The target is an anti-sigma factor antagonist from Anaerolineae, or possibly one domain of that protein. Its site is a largely helical surface running from Tyr57 to Gln75 and from Phe88 to Tyr101, with nonpolar side chains bordered by polar and charged ones.

Target sequence: MTANKLEVTVHYQPNAAVFDLSGELTALAGEALQAAYGAAENQNPEVIFLNFASVDYINSTGIAAIISLLARARQANRSLMAYGLRPFYAELFEVAGLANYMPILSAEADLLEPA

The starting design, a 77-residue minibinder, lays two helices across this site and serves as the first lead.

Starting sequence: MSEEKRDELEKAFRRFKAHLRRIFKMIIEIFKRADDNGGDDDWERFFEEIEEIREEFASLAAEEDELLAEYLRERRR

This is the structural model for those sequences.
């Protein structure tokens, strides 16, 4: 078994897409993320939610892939939001300042019932 | 597993954490510059710089990824 390849499953909600991520965010992840974005783009979502609940490992190339996706969304005036991050990665995202550009939600309930 | 091997893995994880924080901060600064300026040339430069970072780190990350991924799975943190 080679490195756990990232799998992305896309679900749609009114004006939103949800990317369920499974596996590892490493060097191979960029292709999967960009393919999912390309598919979701056809629905013209205002926001894309990234579900990290099944992601056990992210390295520096995985971080580059996530921020490249964010850049593409920003250019199209779409929001990205994250949830399900392990505490280690959630803290890392906050300290590095990514949360200012890609909010980190504390629970799935926030996704379904924005205040 | 010996105490020496556990110590080596813990040291590798600490280096990984420090490296991730440094790289993440670098990428965010590059992103922020492009986002602040907002031009197509600025985003093109962002993607060029990100690719350079990916290439610099990719081979080293691959060598340690399996060990670190297993370490994190065992800790669930």
């Amino acid at each position: 078994m080679t490195a756990n390849k990232l799998e992305v499953t896309v679900h749609y909600q009114p004006n939103a897409a949800v990317f369920d991520l499974s596996g590892e965010l490493t060097a191979l992840a960029g292709e999967a993320l960009q393919a999912a974005y390309g598919a979701a783009e056809n629905q013209n979502p205002e926001v894309i939610f990234l579900n990290f609940a099944s992601v056990d490992y992210i390295n520096s190339t995985g971080i580059a892939a996530i921020i490249s996706l964010l850049a593409r969304a920003r250019q199209a005036n779409r929001s990205l939001m994250a949830y399900g991050l392990r505490p280690f990665y959630a803290e890392l995202f906050e300290v590095a300042g990514l949360a200012n550009y890609m909010p980190i939600l504390s629970a799935e309930a926030d996704l379904l019932e924005p205040a | 597993m010996s105490e020496e091997k556990r110590d080596e893995l813990e040291k590798a994880f600490r280096r990984f954490k420090a490296h991730l924080r440094r790289i993440f901060k670098m990428i965010i600064e590059i992103f922020k510059r492009a986002d602040d300026n907002g031009g197509d040339d600025d985003w093109e430069r962002f993607f060029e710089e990100i690719e350079e970072i990916r290439e610099e780190f990719a081979s080293l990350a691959a060598e340690e990824d399996e060990l670190l991924a297993e370490y994190l799975r065992e800790r669930r943190r």

All structures and outcomes here are computed predictions, and none has been measured. Each variant is built on the current lead and compared with it. Edited residues always belong to the binder, and the partners they touch belong to the target.

## Histidine at 50

What does I50H do in the second helix? The variant ranks far worse. Ile50 only grazes Ala64 and Ser68, yet with histidine the binder has no reliable pose. A polar ring may be hard to accommodate in these surroundings, though such faint contacts explain little.

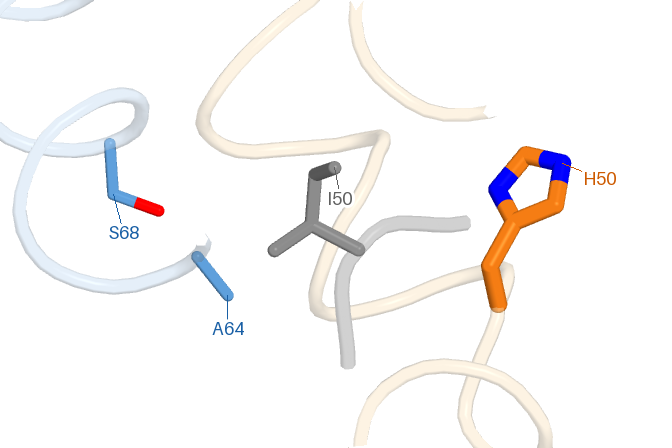
I50H laid onto the earlier pose near target Ala64 and Ser68, with the old side chain gray, the new one orange and target residues blue. Here and below, any dashes link polar atoms that lie close in one sampled model; the text follows the consensus of the predictions, so the two can differ.

## Methionine at 73

How does R73M, late in the second helix, fare? Predicted affinity decreases. Arg73 forms a salt bridge with Glu24 and rests against Asp56, whereas neutral methionine finds no steady partner. Binder Ala69 and Leu72 also stop packing on Tyr57, so losing the charge may loosen this end.

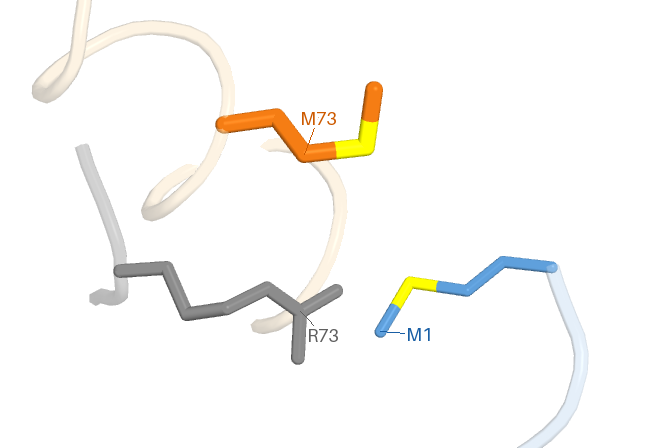
R73M near target Met1, with the old binder laid onto the new pose.

## Tryptophan at 46

What happens with F46W in the second helix? It scores far below the current lead. Phe46 lies against Ile67, Ser68 and Ala71, and with tryptophan the binder cannot be placed with confidence. The larger ring probably overfills this space.

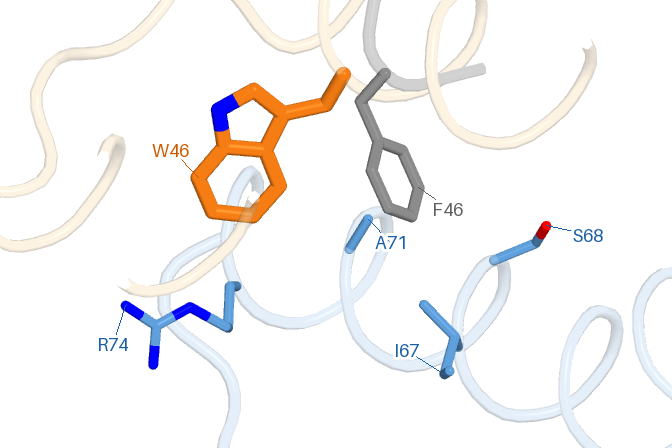
F46W beside target Ile67, Ser68, Ala71 and Arg74.

## Tyrosine at 32

How does K32Y in the first helix compare? It is predicted to impair binding severely. Lysine and tyrosine both merely brush Tyr101, so the contacts do not account for the drop.

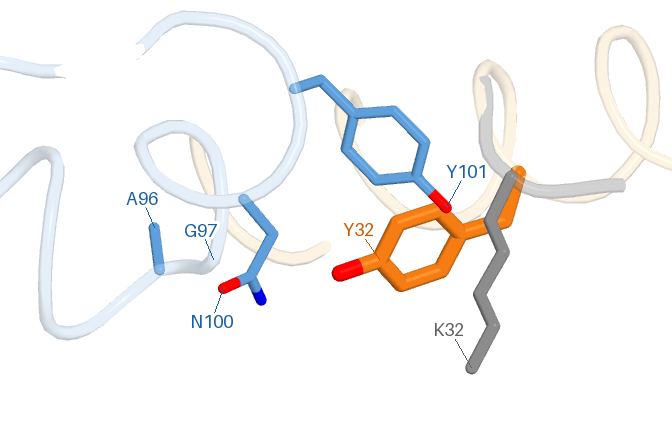
K32Y near target Ala96, Gly97, Asn100 and Tyr101.

## Tyrosine at 24, methionine at 32

What comes of pairing F24Y with K32M? The variant ranks worse. Phe24 sits among Ile63, Ile67, Leu92, Phe93, Ala96 and Leu98, and tyrosine loses Ile67, Ala96 and Leu98. Met32 packs on Tyr101, which lysine hardly reaches. A hydroxyl in a greasy pocket is a plausible cost, but neither edit is isolated.

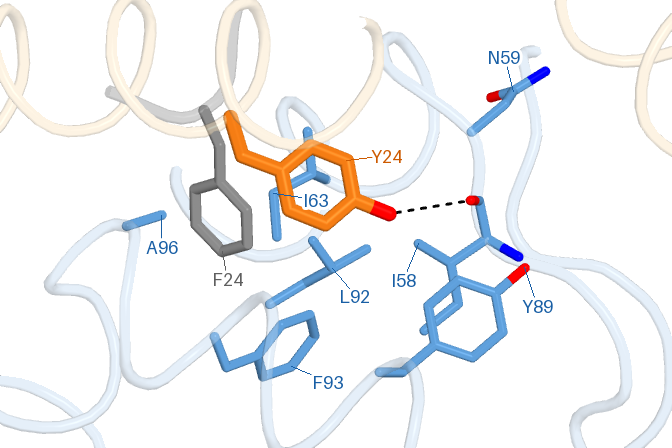
F24Y among target residues including Ile63, Leu92, Phe93 and Ala96.

## Phenylalanine at 25

Does K25F in the first helix change the ranking? It scores about level with the current lead, which stays. Lys25 skims Ala96, while phenylalanine settles against Val95 and Ala96. Extra nonpolar contact at this edge brings no clear predicted benefit.

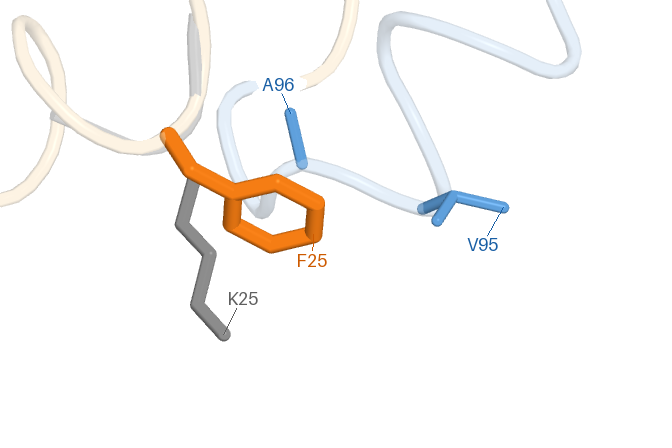
K25F beside target Val95 and Ala96.

## Isoleucine at 47, alanine at 68

How do F47I and L68A fare together? Predicted affinity decreases sharply. Phe47 covers Ser68 and Ala71, but the shorter isoleucine makes no lasting contact. Position 68 touches Tyr57 as either leucine or alanine. Lost reach at 47 may matter, although the two effects cannot be separated.

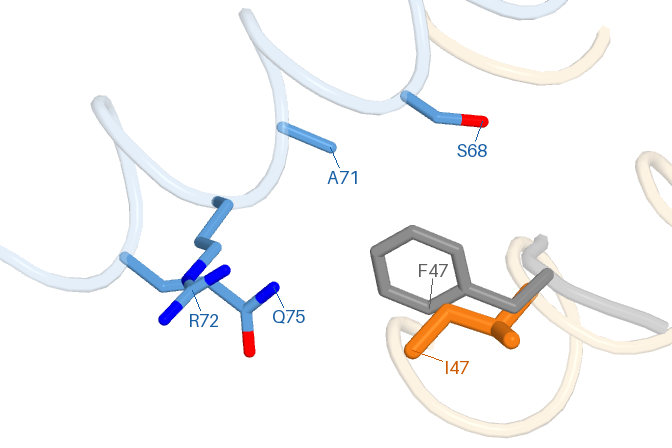
F47I near target Ser68, Ala71, Arg72 and Gln75.

## Leucine at 57

What does F57L do in the second helix? It ranks better and becomes the current lead. Phe57 packs on Ser60, while leucine only lightly touches Ser60, Thr61 and Ala64. Binder Glu64 gains hydrogen bonds to the side chain and backbone of Ser60, and binder Ala61 meets Thr61 as binder Arg54 leaves it. The smaller residue may let the helix settle against this polar patch.

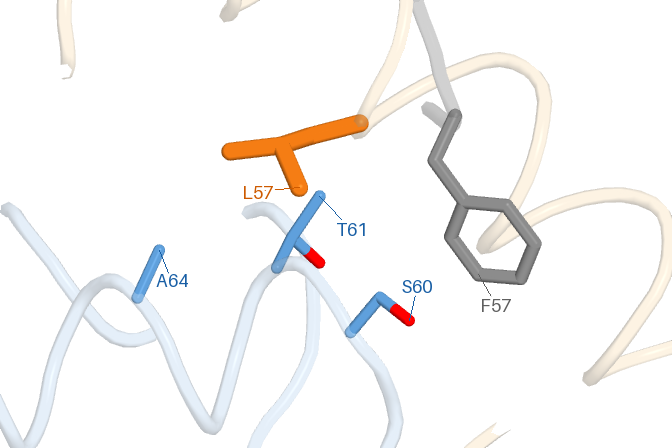
F57L beside target Ser60, Thr61 and Ala64.

## Aspartate at 31, lysine at 64

What follows from F31D with E64K? The pair scores far below the current lead, and no dependable pose emerges. Phe31 had packed on Ile67, Leu70, Ala71, Arg74 and Tyr101, and Glu64 had hydrogen-bonded to Ser60. Aspartate puts charge on a mostly nonpolar patch, and lysine cannot accept hydrogen bonds as glutamate does. Either could be responsible.

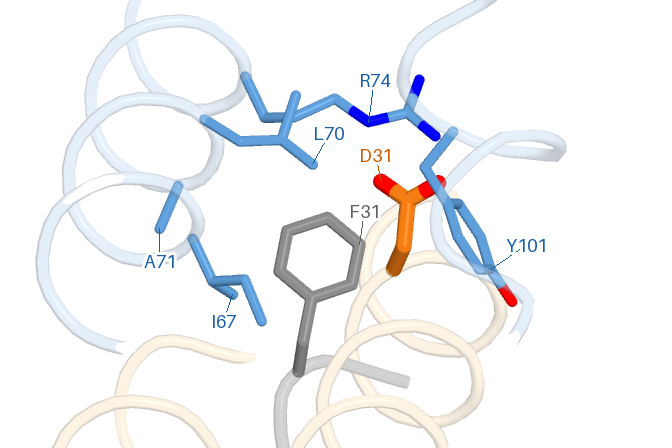
F31D laid onto the earlier pose among target Ile67, Leu70, Ala71, Arg74 and Tyr101.

## Methionine at 43

How does W43M, early in the second helix, compare? It is predicted to impair binding. Trp43 spans Ala71, Arg74 and Gln75, and methionine loses Arg74. A broad aromatic face likely suits arginine's flat, charged group better than a thin, flexible chain does.

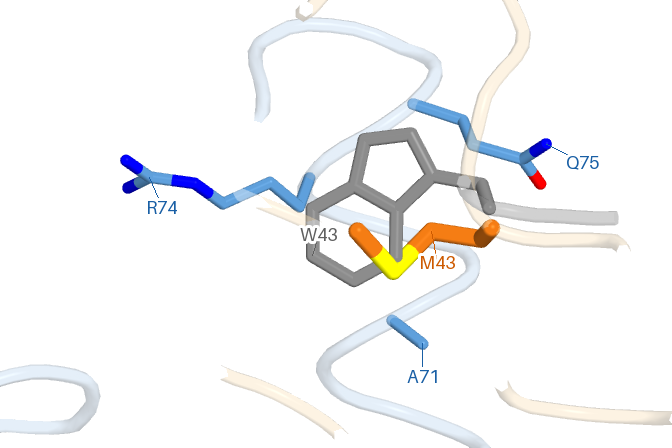
W43M beside target Ala71, Arg74 and Gln75.

## Methionine at 20, tyrosine at 46

What happens when L20M accompanies F46Y? The variant ranks far worse, and its placement is uncertain. In the current lead, Leu20 nestles against Asn59, Ile63 and Leu92, and Phe46 against Ile67, Ser68 and Ala71. Both replacements are longer. Crowding at 46 would agree with F46W, but methionine may also contribute.

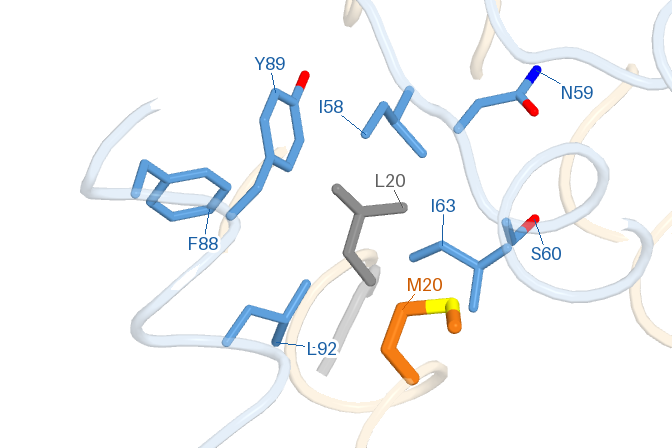
L20M among target residues including Asn59, Ile63, Phe88 and Leu92.

## Leucine at 17

What is the effect of K17L in the first helix? Predicted affinity decreases. Lys17 both leans on Phe88 and forms a salt bridge with Glu91, while leucine keeps only the packing. Binder Phe16 also parts from Phe88. The lysine's charge appears useful here.

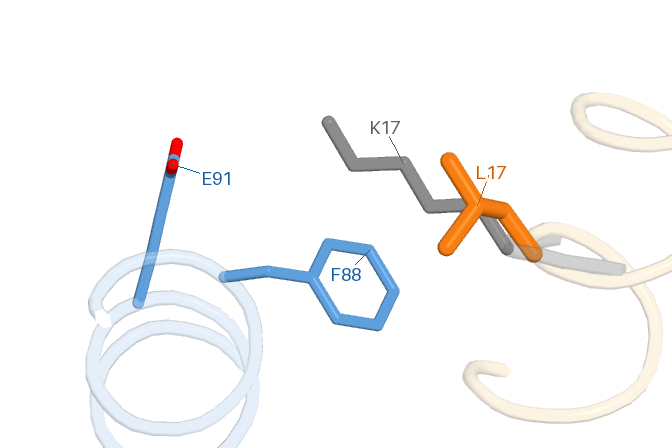
K17L beside target Phe88 and Glu91.

## Leucine at 31

How does F31L in the first helix fare? It scores far below the current lead. Leucine retains Leu70, Ala71 and Tyr101 but gives up the ring's contacts with Ile67 and Arg74. Elsewhere, binder Phe16 leaves Phe88 and binder Phe47 leaves Ser68. Being nonpolar seems insufficient here without the breadth of a ring.

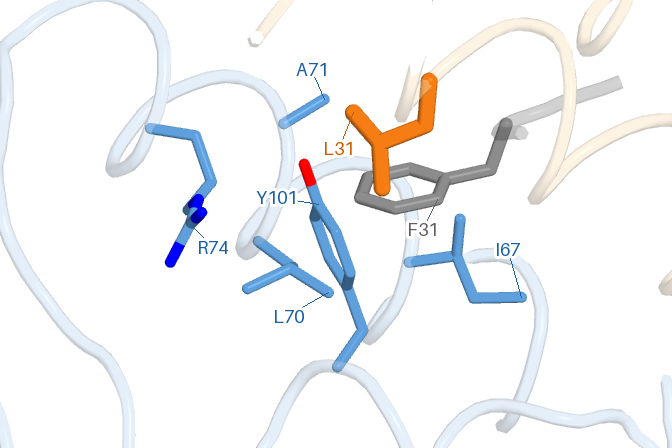
F31L among target Ile67, Leu70, Ala71, Arg74 and Tyr101.

## Valine at 21, aspartate at 24

What do R21V and F24D do together? They are predicted to impair binding heavily, leaving no trustworthy pose. Arg21 had lain along Leu92 and Val95, and Phe24 had filled the pocket around Ile63, Ile67 and Phe93. Burying a carboxylate there is probably costly, though shortening position 21 could add to the loss.

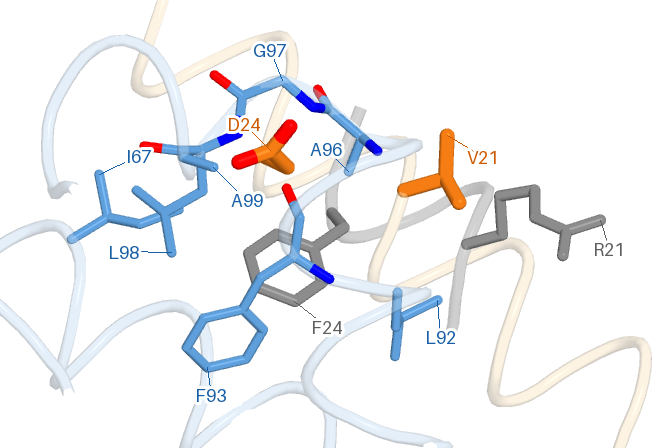
F24D, from the variant with R21V, laid onto the earlier pose near target Ile67, Leu92, Phe93, Ala96 and Leu98.

## Leucine at 28

What does I28L change in the first helix? Predicted affinity increases, and the edit is carried forward. Both residues touch Ile67, but leucine trades Leu98 for Gly97 and Tyr101. Binder Leu20 gains Val95 and Ala96, and binder Phe24 gains Ser60, while binder Phe16 and Lys17 come off Phe88. Moving the branch farther from the backbone may let the helix reseat more favorably.

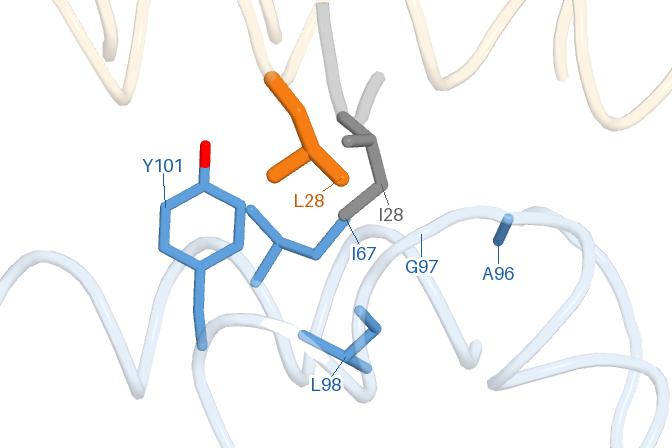
I28L among target Ile67, Ala96, Gly97, Leu98 and Tyr101.

## Alanine at 76

How does R76A in the binder's tail compare? Its rank is essentially unchanged, and the current lead stays. Neither arginine nor alanine holds a steady contact with the target, which fits a position outside the interface.

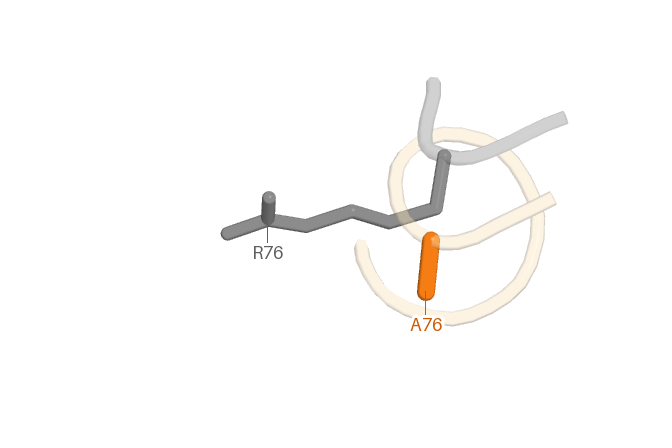
R76A, with no target residue close enough to be drawn.

## Aspartate at 61

What happens with A61D in the second helix? The variant ranks worse. Ala61 tucks against Asn59, and its backbone hydrogen-bonds to Ser60. Aspartate only brushes Ala27, Asn59 and Thr61, and binder Lys17 loses its salt bridge with Glu91. A larger, charged group may disturb this close approach.

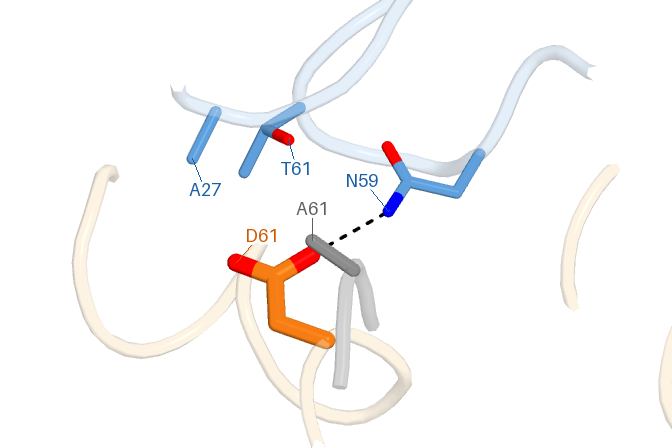
A61D near target Ala27, Asn59 and Thr61, with the old binder laid onto the new pose.

## Tyrosine at 47, histidine at 50

How do F47Y and I50H fare together? The pair scores above the current lead and replaces it. Tyr47 keeps Ala71, releases Ser68 and hydrogen-bonds to Gln75. His50 packs on Ser68, which isoleucine scarcely reached, and hydrogen-bonds to the backbone of Ala64. Both polar groups thus find partners.

I50H alone ranked far worse in the starting design, so context appears to matter. Tyr47, the earlier F57L and I28L edits, or some combination may account for the difference.

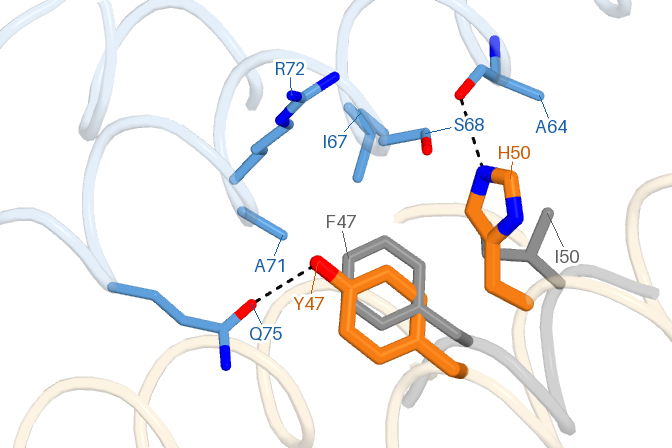
F47Y and I50H beside target Ala64, Ile67, Ser68, Ala71, Arg72 and Gln75.

## What this target wants

The best design carries I28L, F47Y, I50H and F57L. It ranks far better than the start, and its interface is predicted with confidence.

Final sequence: MSEEKRDELEKAFRRFKAHLRRIFKMILEIFKRADDNGGDDDWERFYEEHEEIREELASLAAEEDELLAEYLRERRR

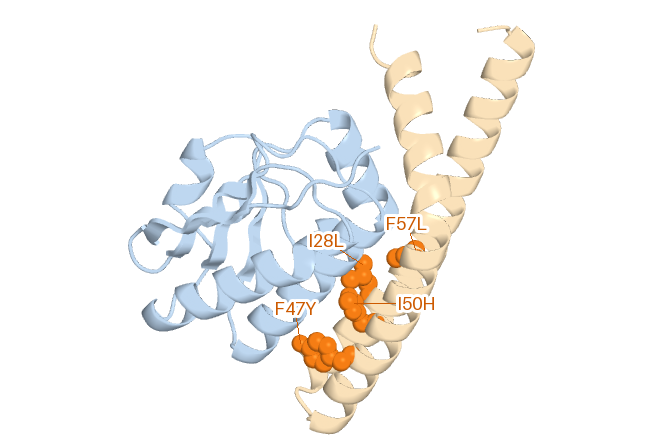
The whole final complex, with the target pale blue, the binder pale orange and side chains that differ from the start as orange spheres.

The predictions favor a nonpolar core. Binder Leu20 and Phe24 cover the patch around target Ile63 and Ala96, and leucine at 28 reaches target Ile67 and Tyr101. Phenylalanine at 31 and 46 and tryptophan at 43 supply rings along the target helix from Ile67 to Gln75.

Around that core, they favor polar groups with partners: binder Lys17 with target Glu91, binder Glu64 with target Ser60, and binder Tyr47 and His50, taken together, with target Gln75 and the Ala64 backbone. Leucine is preferred to phenylalanine at 57, and alanine to aspartate at 61. Positions 25 and 76 tolerate the edits tried.

The predictions argue against trading the rings at 31 or 43 for smaller chains, enlarging 46, placing tyrosine at 32, or removing the charge at 17 or 73. Polar groups at 24 also look unfavorable, though that evidence comes only from paired edits.